Interface mutations in a nanobody against a Chthonomonas regulator

The site on this putative bacterial sensory transduction regulator from Chthonomonas posed a mixed chemical problem. A binder had to satisfy exposed backbone groups along strands, cover aromatic and aliphatic side chains, and accommodate acidic loops. No affinity experiments underlie what follows: structures and outcomes alike were computed.

Target sequence: MAVTLGQLTDIFKEANAAVFTDNEKMLLYPFVHQNQQMLVYITLAEDGEYVRFIIPCYLNLNAARNREALLMKLMEQNRTLKLLKFGVDPEDGEITVSIELPVEDSPLTAGQVHRCMYTLTHVAMNERERLLSLIQTGIYPDSRNEEFQTIVSNLLSGDEETEEGHEAETEETDLLEEADGDTTSEE

Starting nanobody sequence: QVQLQESGGGLVQPGSSLRLSCAASGFTFSNFFMHWVRQAPGKGPEWVSIIMWNGRFTNYATSVKGRFSISRDNPSKTLYLQMNSLRPEDSAVYYCARIDEEPYSDGGKYSSKDYRGQGTQVTVSS

Backbone model:
């Protein structure tokens, strides 16, 4: 069962999320974090049998002080994060973040769309500041904003607040308020 | 304070071209996607085009694809819309816009803050 642009638009309308559309094949969700805008580009593929959620131009590999370190970190994130992936265009160094869903024989649900949108925007927001630090300084900070760490932990674990029962949540959420020090990432 | 000022509209015949400009101030122009939207009398706003902060991503409403071209000059903080092969149905007030959403939340509390100028009138008389 294929999804239509109208079905997607209705899902966002019911959620009171403003989206823009060319009224044919794509939706746009531009959002701001800490005085920097990003865009979720939503498009249909294979006559609505796939839905793609893409943040284009998220970062650029050519800006990195250490290209190998950045690529290895992106691969690590691709291994550990559910659902989304970082991509790199080798020609111009564009780094994207994306989720692609096959629809096939099931209707696309509002819950699936909301999960994709929440996962994509919040993981992109959280990772951007740390990846920018890696790009600019060569250092990926271990310390994380408590709010962002909680979001990432929930995405990795699914149903649990702790990664392995007795310690993870406190350690990962307590560690630093570095989220407060960098205006480009934390505001 | 965010300020946007459109110019370059006018009265033209079908098939003509116009180039709209938008001067931006009061924000870091190079950090934001920019939009063109238009509104014909008695109709709601219609999104026309978007351009990424570095100019590498653009997109258009189907009704204008192939005829309109969005561009920007970040040093001069200026957004452009080149409109070719104009048709009577392109007649509208054109606005450049910056549109901010919050990161997505399933809690249903979305707000967008729209910044746009006074608009520039484009009239294509048949």
């Amino acid at each position: 069962m294929a999804v239509t642009l109208g079905q997607l638009t209705d899902i966002f309308k019911e959620a009171n999320a403003a989206v823009f559309t060319d009224n044919e094949k794509m939706l746009l969700y531009p959002f701001v974090h800490q005085n920097q805008q990003m865009l979720v580009y939503i498009t249909l593929a294979e006559d609505g049998e796939y839905v793609r959620f893409i943040i284009p131009c998220y970062l650029n590999l050519n800006a990195a002080r250490n290209r190998e370190a950045l690529l290895m970190k992106l691969m690590e994130q691709n291994r550990t994060l559910k659902l989304l992936k970082f991509g790199v265009d080798p020609e111009d160094g564009e780094i994207t973040v994306s989720i692609e869903l096959p629809v096939e024989d099931s209707p696309l649900t509002a819950g699936q769309v909301h999960r994709c949108m929440y996962t994509l925007t919040h993981v992109a927001m959280n990772e951007r500041e740390r990846l920018l630090s890696l790009i600019q300084t060569g250092i990926y900070p271990d310390s994380r904003n408590e709010e962002f760490q909680t979001i990432v932990s929930n995405l990795l674990s699914g149903d649990e607040e702790t990664e392995e029962g007795h310690e993870a949540e406190t350690e990962e959420t307590d560690l630093l308020e570095e989220a407060d020090g960098d205006t480009t990432s934390e505001e | 304070q965010v300020q946007l000022q459109e110019s370059g509209g006018g009265l033209v015949q079908p098939g003509s071209s116009l180039r709209l400009s938008c001067a931006a101030s009061g924000f870091t122009f190079s950090n934001f996607f920019m939009h063109w939207v238009r509104q014909a009398p008695g109709k709601g706003p219609e999104w026309v085009s978007i351009i990424m902060w570095n100019g590498r991503f653009t997109n258009y409403a189907t009704s204008v694809k192939g005829r309109f071209s969005i561009s920007r000059d970040n040093p001069s903080k200026t957004l452009y819309l080149q409109m070719n092969s104009l048709r009577p149905e392109d007649s509208a007030v054109y606005y450049c816009a910056r549109i901010d959403e919050e990161p997505y939340s399933d809690g249903g509390k979305y707000s967008s803050k729209d910044y746009r100028g006074q608009g520039t009138q484009v009239t294509v008389s048949s």

Numbering ran sequentially along each chain, not by an antibody scheme, and residues below are the binder's unless assigned to the target. In the starting model, CDR1 lay along target Asn35 to Leu39, while CDR2 and the framework covered target Phe20, Leu28 and Leu39. CDR3 paired with the backbone of target Pro30 and Val32 and reached the helix bearing target Tyr118. Each step was compared with the baseline, the best design up to that point.

Step 1. The binder bearing Asp106→Pro and Tyr110→Thr was predicted to stick to the target better than the starting design. In CDR3, Pro106 rested against target His114, which the aspartate had only grazed, while Thr110 gave up the tyrosine's packing against target Asn16 and Ala17. Lys65 gained a salt bridge to target Glu24. Proline may have stiffened the loop, but neither mutation was tested alone. Both were carried forward.

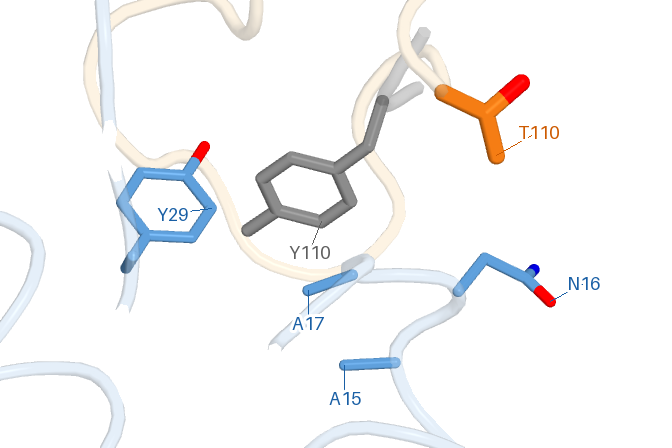
Tyr110→Thr beside target Asn16 and Ala17, with the old side chain gray, the new one orange and target residues blue. In every panel, a dashed line is a polar contact in that particular model; the text follows the consensus of the predictions, so the two can differ.

Step 2. The Ser105→Tyr variant was expected to bind about as tightly as the baseline. The new CDR3 ring lay against target Tyr118, which serine had scarcely reached, but Asn31 lost its contacts with target Gln36. Gain and loss may have cancelled, and serine was retained.

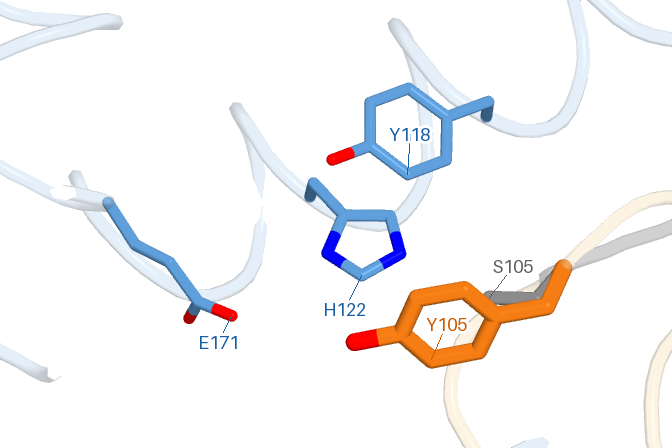
Ser105→Tyr near target Tyr118 and His122.

Step 3. The variant with Phe33→Trp and Pro103→Lys bound far worse in the prediction, and no reliable pose emerged. Phe33 in CDR1 had lain along target Gln37 to Leu39, and Pro103 in CDR3 against target Phe31 and Met125. A larger ring could have crowded the strand, or a charge could have been unwelcome on the hydrophobic patch. The effects were not separable, and both mutations were dropped.

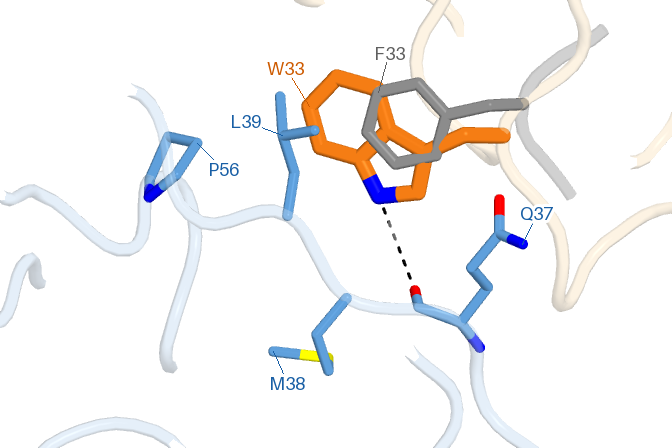
Phe33→Trp beside target Gln37, Met38 and Leu39.

Step 4. With Asp100→Thr, the modelled interaction suffered. The CDR3 aspartate had touched target Val32 and hydrogen-bonded to target Gln37, whereas the variant could not be placed with confidence. Short, β-branched threonine may have been unable to present an acceptor in the same place. Asp100 stayed.

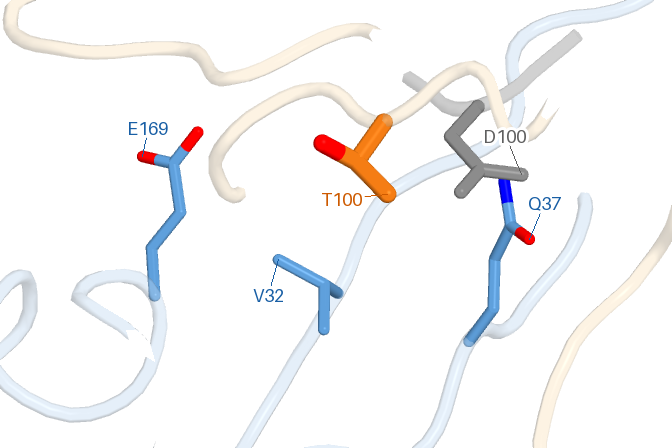
Asp100→Thr near target Val32 and Gln37.

Step 5. The binder bearing Thr110→Val was predicted to hold the target less well than the baseline. Both side chains only skimmed the target around Asn16, so local contacts did not explain the result. Farther away, Asn31 lost its contacts with target Gln36, and Thr62 its hydrogen bond to the backbone of target Asp22. Valine was not kept.

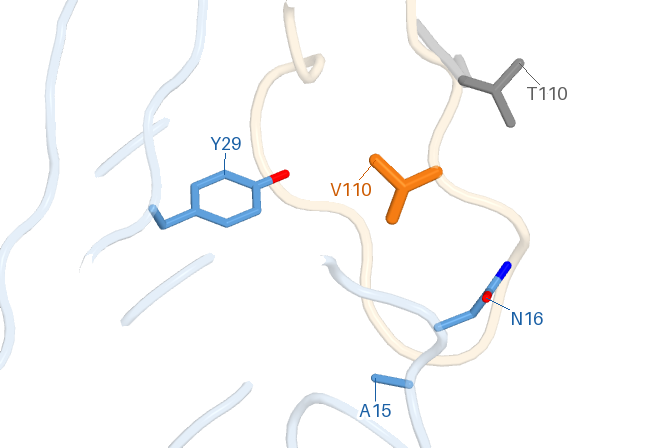
Thr110→Val near target Ala15, Asn16 and Tyr29, with the old binder laid onto the new pose.

Step 6. The variant combining His35→Asp and Ser105→Leu was expected to bind far more weakly, and its placement was uncertain. His35 in CDR1 had leaned on target Phe20, while Ser105 had made only glancing contact with the target helix. Since position 105 had tolerated tyrosine, a carboxylate beside the target ring was the likelier cause, though this was not isolated. Neither mutation was retained.

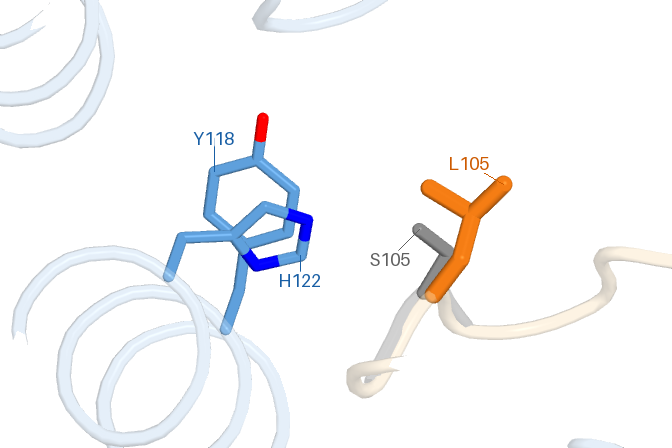
Ser105→Leu near target Tyr118 and His122.

Step 7. The Glu101→Asn variant bound better, according to the prediction. Asn101 in CDR3 preserved the packing against target Tyr29 and Phe31 and the backbone pairing with target Val32, and added hydrogen bonds to the backbone of target Ala18 and Pro30. An amide can donate to carbonyls where a carboxylate cannot, which plausibly explained the gain. Thr110 also settled against target Tyr29. This became the baseline.

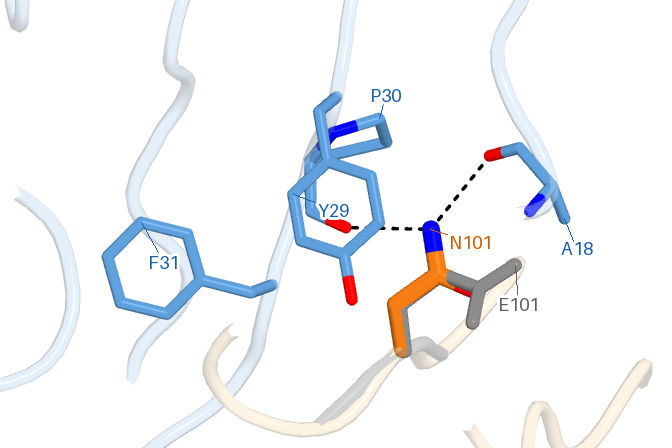
Glu101→Asn among target Ala18, Tyr29, Pro30 and Phe31.

Step 8. With Phe32→Pro, the computed interaction weakened. This CDR1 position kept contact with target Gln37 but left target Asn35, the pose shifted, and Asn31 lost its hydrogen bonds to target Asn35, Gln36 and Gln37. Proline's constrained backbone may have distorted the loop. The baseline stood.

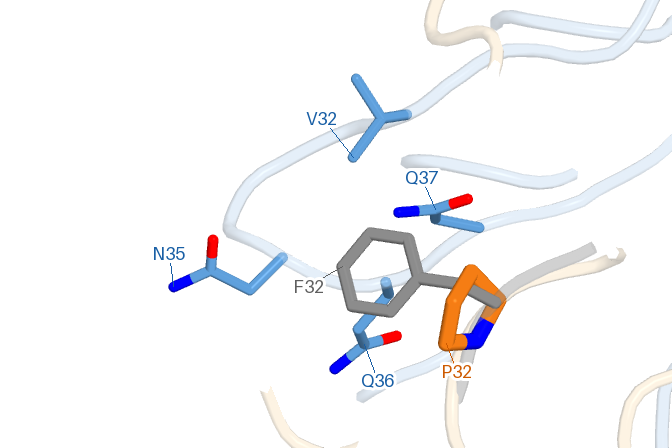
Phe32→Pro beside target Asn35, Gln36 and Gln37.

Step 9. The binder bearing Thr110→Asp was predicted to stick worse than the baseline. Threonine by now lay against target Ala17 and Tyr29, whereas aspartate only brushed target Asn16 and Ala18. Trp47 and Ile50 lost some hydrophobic contact, and Arg56 its salt bridge to target Asp92. A short, charged side chain may have been costly to bury here. Threonine remained.

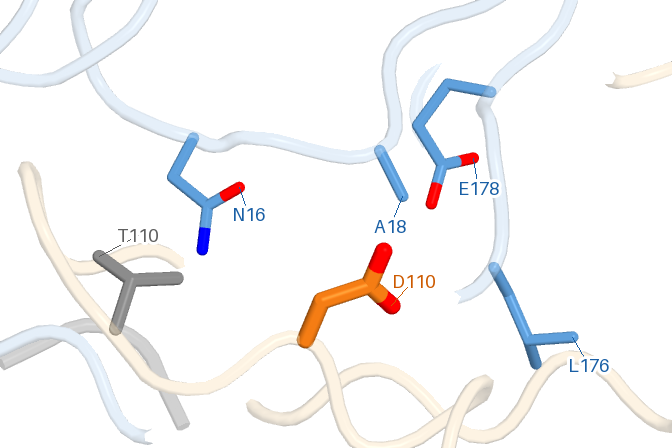
Thr110→Asp near target Asn16 and Ala18, with the old binder laid onto the new pose.

Step 10. The Trp53→Thr variant was expected to bind more weakly. The CDR2 tryptophan had rested on target Cys57, but threonine found no lasting partner. The binder shifted, losing contacts at Asn31, Ile50 and Thr110, which suggested that the large ring helped to seat it. Trp53 was kept.

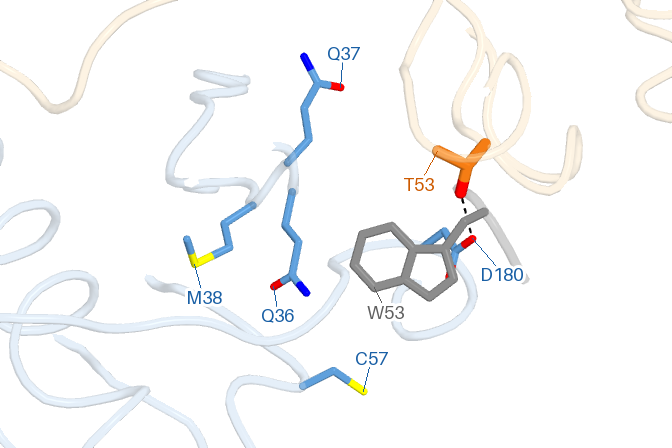
Trp53→Thr near target Gln37, Met38 and Cys57.

Step 11. The variant with Phe32→Thr and Arg56→Asn bound about equally in the prediction. Thr32 touched only target Gln37, Asn56 in CDR2 gave up the salt bridge to target Asp92, and Asn31 lost the same hydrogen bonds as in step 8. The contacts did not explain this tolerance, which cast doubt on those bonds as the sole source of proline's penalty. Neither mutation was adopted.

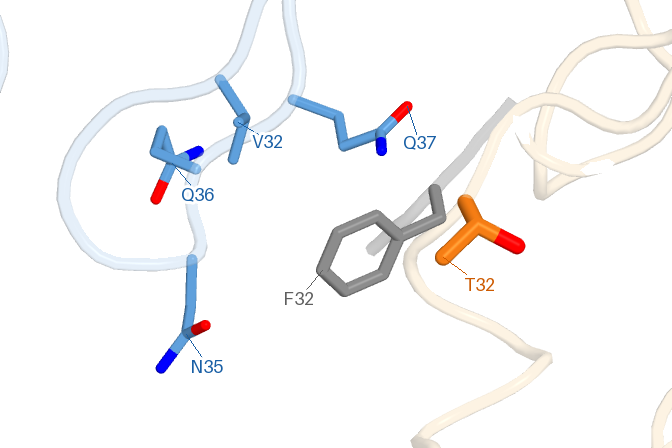
Phe32→Thr beside target Val32, Asn35 and Gln37.

Step 12. With Thr110→Lys, the modelled interaction was essentially unaffected. Lysine traded packing against target Ala17 and Tyr29 for contact with target Asn16. Unlike aspartate, its long chain may have kept the charge in solvent, and a positive charge could better suit this acidic target. The baseline was unchanged.

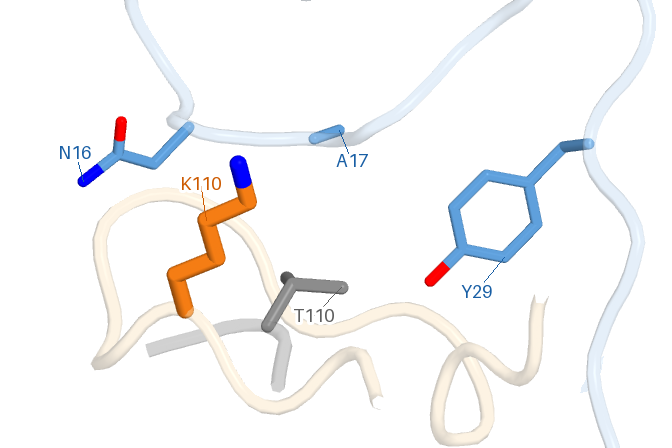
Thr110→Lys near target Asn16, Ala17 and Tyr29.

Step 13. The binder bearing Phe32→Tyr was predicted to stick about as well as the baseline. Tyrosine preserved the ring's packing and added hydrogen bonds to target Asn35, while Thr110 exchanged contact with target Tyr29 for a backbone bond to target Ala15. The new bonds may merely have replaced bonds to water. Phenylalanine stayed.

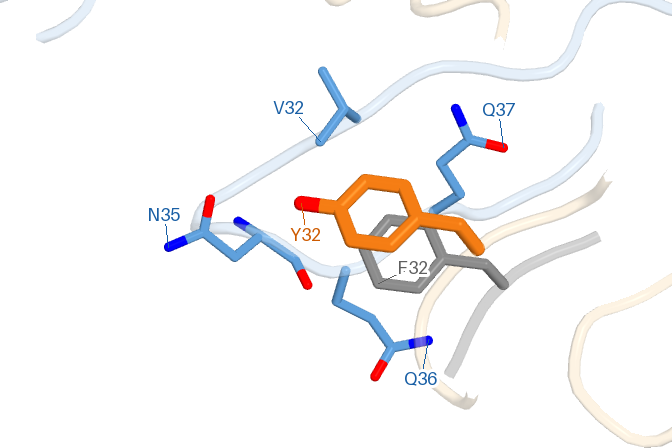
Phe32→Tyr beside target Asn35, Gln36 and Gln37.

Step 14. The Phe33→Asp variant was expected to bind more tightly. Aspartate still lay against target Gln37, but this model lacked the backbone hydrogen bond to that residue, the packing against target Met38 and Leu39, and the salt bridge from Arg56 to target Asp92. These losses offered no explanation for the improvement. Asp33 entered the baseline.

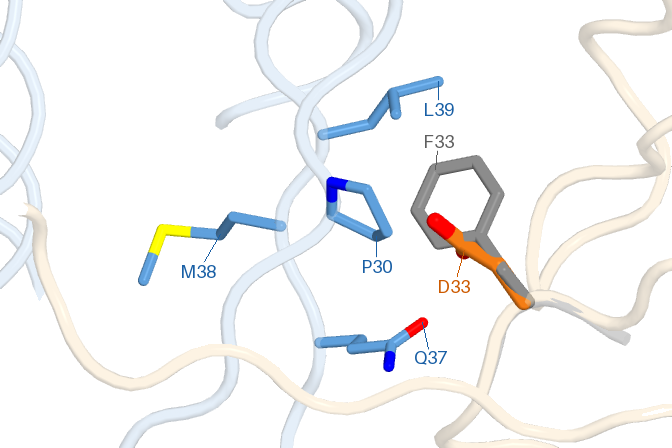
Phe33→Asp beside target Gln37, Met38 and Leu39.

Step 15. The variant with Tyr104→Thr and Ser112→Tyr was computed to bind better. In CDR3, Thr104 surrendered broad packing against target Phe12 and the helix, but still touched target Tyr29 and formed hydrogen bonds with the backbone of target Tyr118 and with target His122. Tyr112 covered target Ala17 and Ala18, where serine had hardly reached. Thr110 gained backbone bonds to target Ala15 and Asn16, although it and Pro106 lost some packing. The loop may have reseated more favorably, but neither mutation could be credited alone. Both were carried forward.

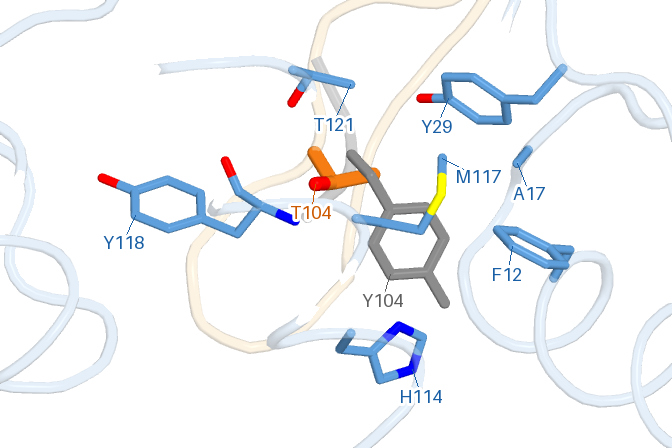
Tyr104→Thr among target Tyr29, His114, Tyr118 and Thr121.

Step 16. With Phe32→Asn and Asp100→Gln, the predicted interaction was little changed. Both amides hydrogen-bonded to target Gln37, and Gln100 maintained contact with target Val32, apparently filling the aspartate's role as threonine had not. Asn101 gained contact with target Ala17, while Asp33, Met52 and Asn59 lost contacts. Neither mutation was kept.

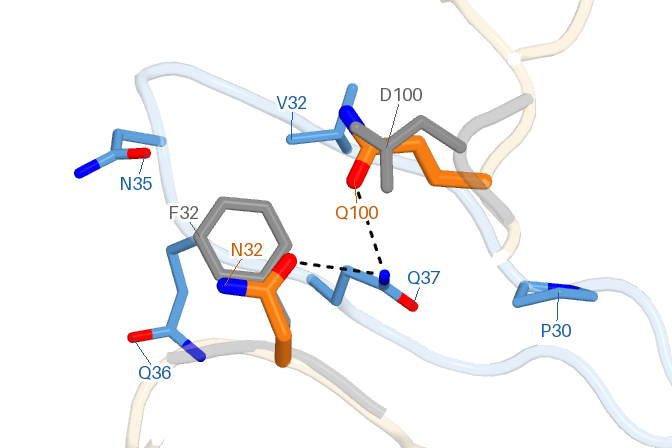
Asp100→Gln and Phe32→Asn near target Val32, Asn35 and Gln37.

The best design was that of step 15, predicted to bind far better than the start and modelled with a confident interface. It carried Phe33→Asp, Glu101→Asn, Tyr104→Thr, Asp106→Pro, Tyr110→Thr and Ser112→Tyr.

Final sequence: QVQLQESGGGLVQPGSSLRLSCAASGFTFSNFDMHWVRQAPGKGPEWVSIIMWNGRFTNYATSVKGRFSISRDNPSKTLYLQMNSLRPEDSAVYYCARIDNEPTSPGGKTSYKDYRGQGTQVTVSS

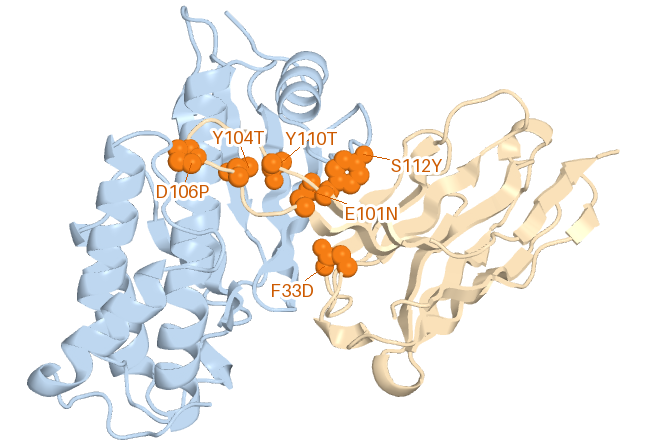
The whole final complex, with the target pale blue, the binder pale orange and side chains that differ from the start as orange spheres.

Overall, the predictions favored a binder that satisfied the target's backbone, with an amide at 101 facing target Ala18 and Pro30, and Asn31 running along target Asn35 to Gln37. Target Gln37 was well served by aspartate over phenylalanine at 33 and by a carbonyl-bearing side chain at 100. Trp47, Ile50, Met52, Phe57 and Ile99 covered the hydrophobic surface around target Phe20, Leu28 and Leu39, and Lys65 met target Asp22 and Glu24, although none of these was varied. A large ring was preferred at 53. In CDR3, Pro106 with Thr110, and Thr104 with Tyr112, were favored as pairs. Position 32 accepted aromatic or small polar residues, and the Arg56 salt bridge appeared dispensable.

The predictions disfavored proline at 32, threonine at 53 or 100, and valine or aspartate at 110. The largest penalties came from Trp33 with Lys103 and from Asp35 with Leu105, pairs that each put a charge where the binder had met a target phenylalanine.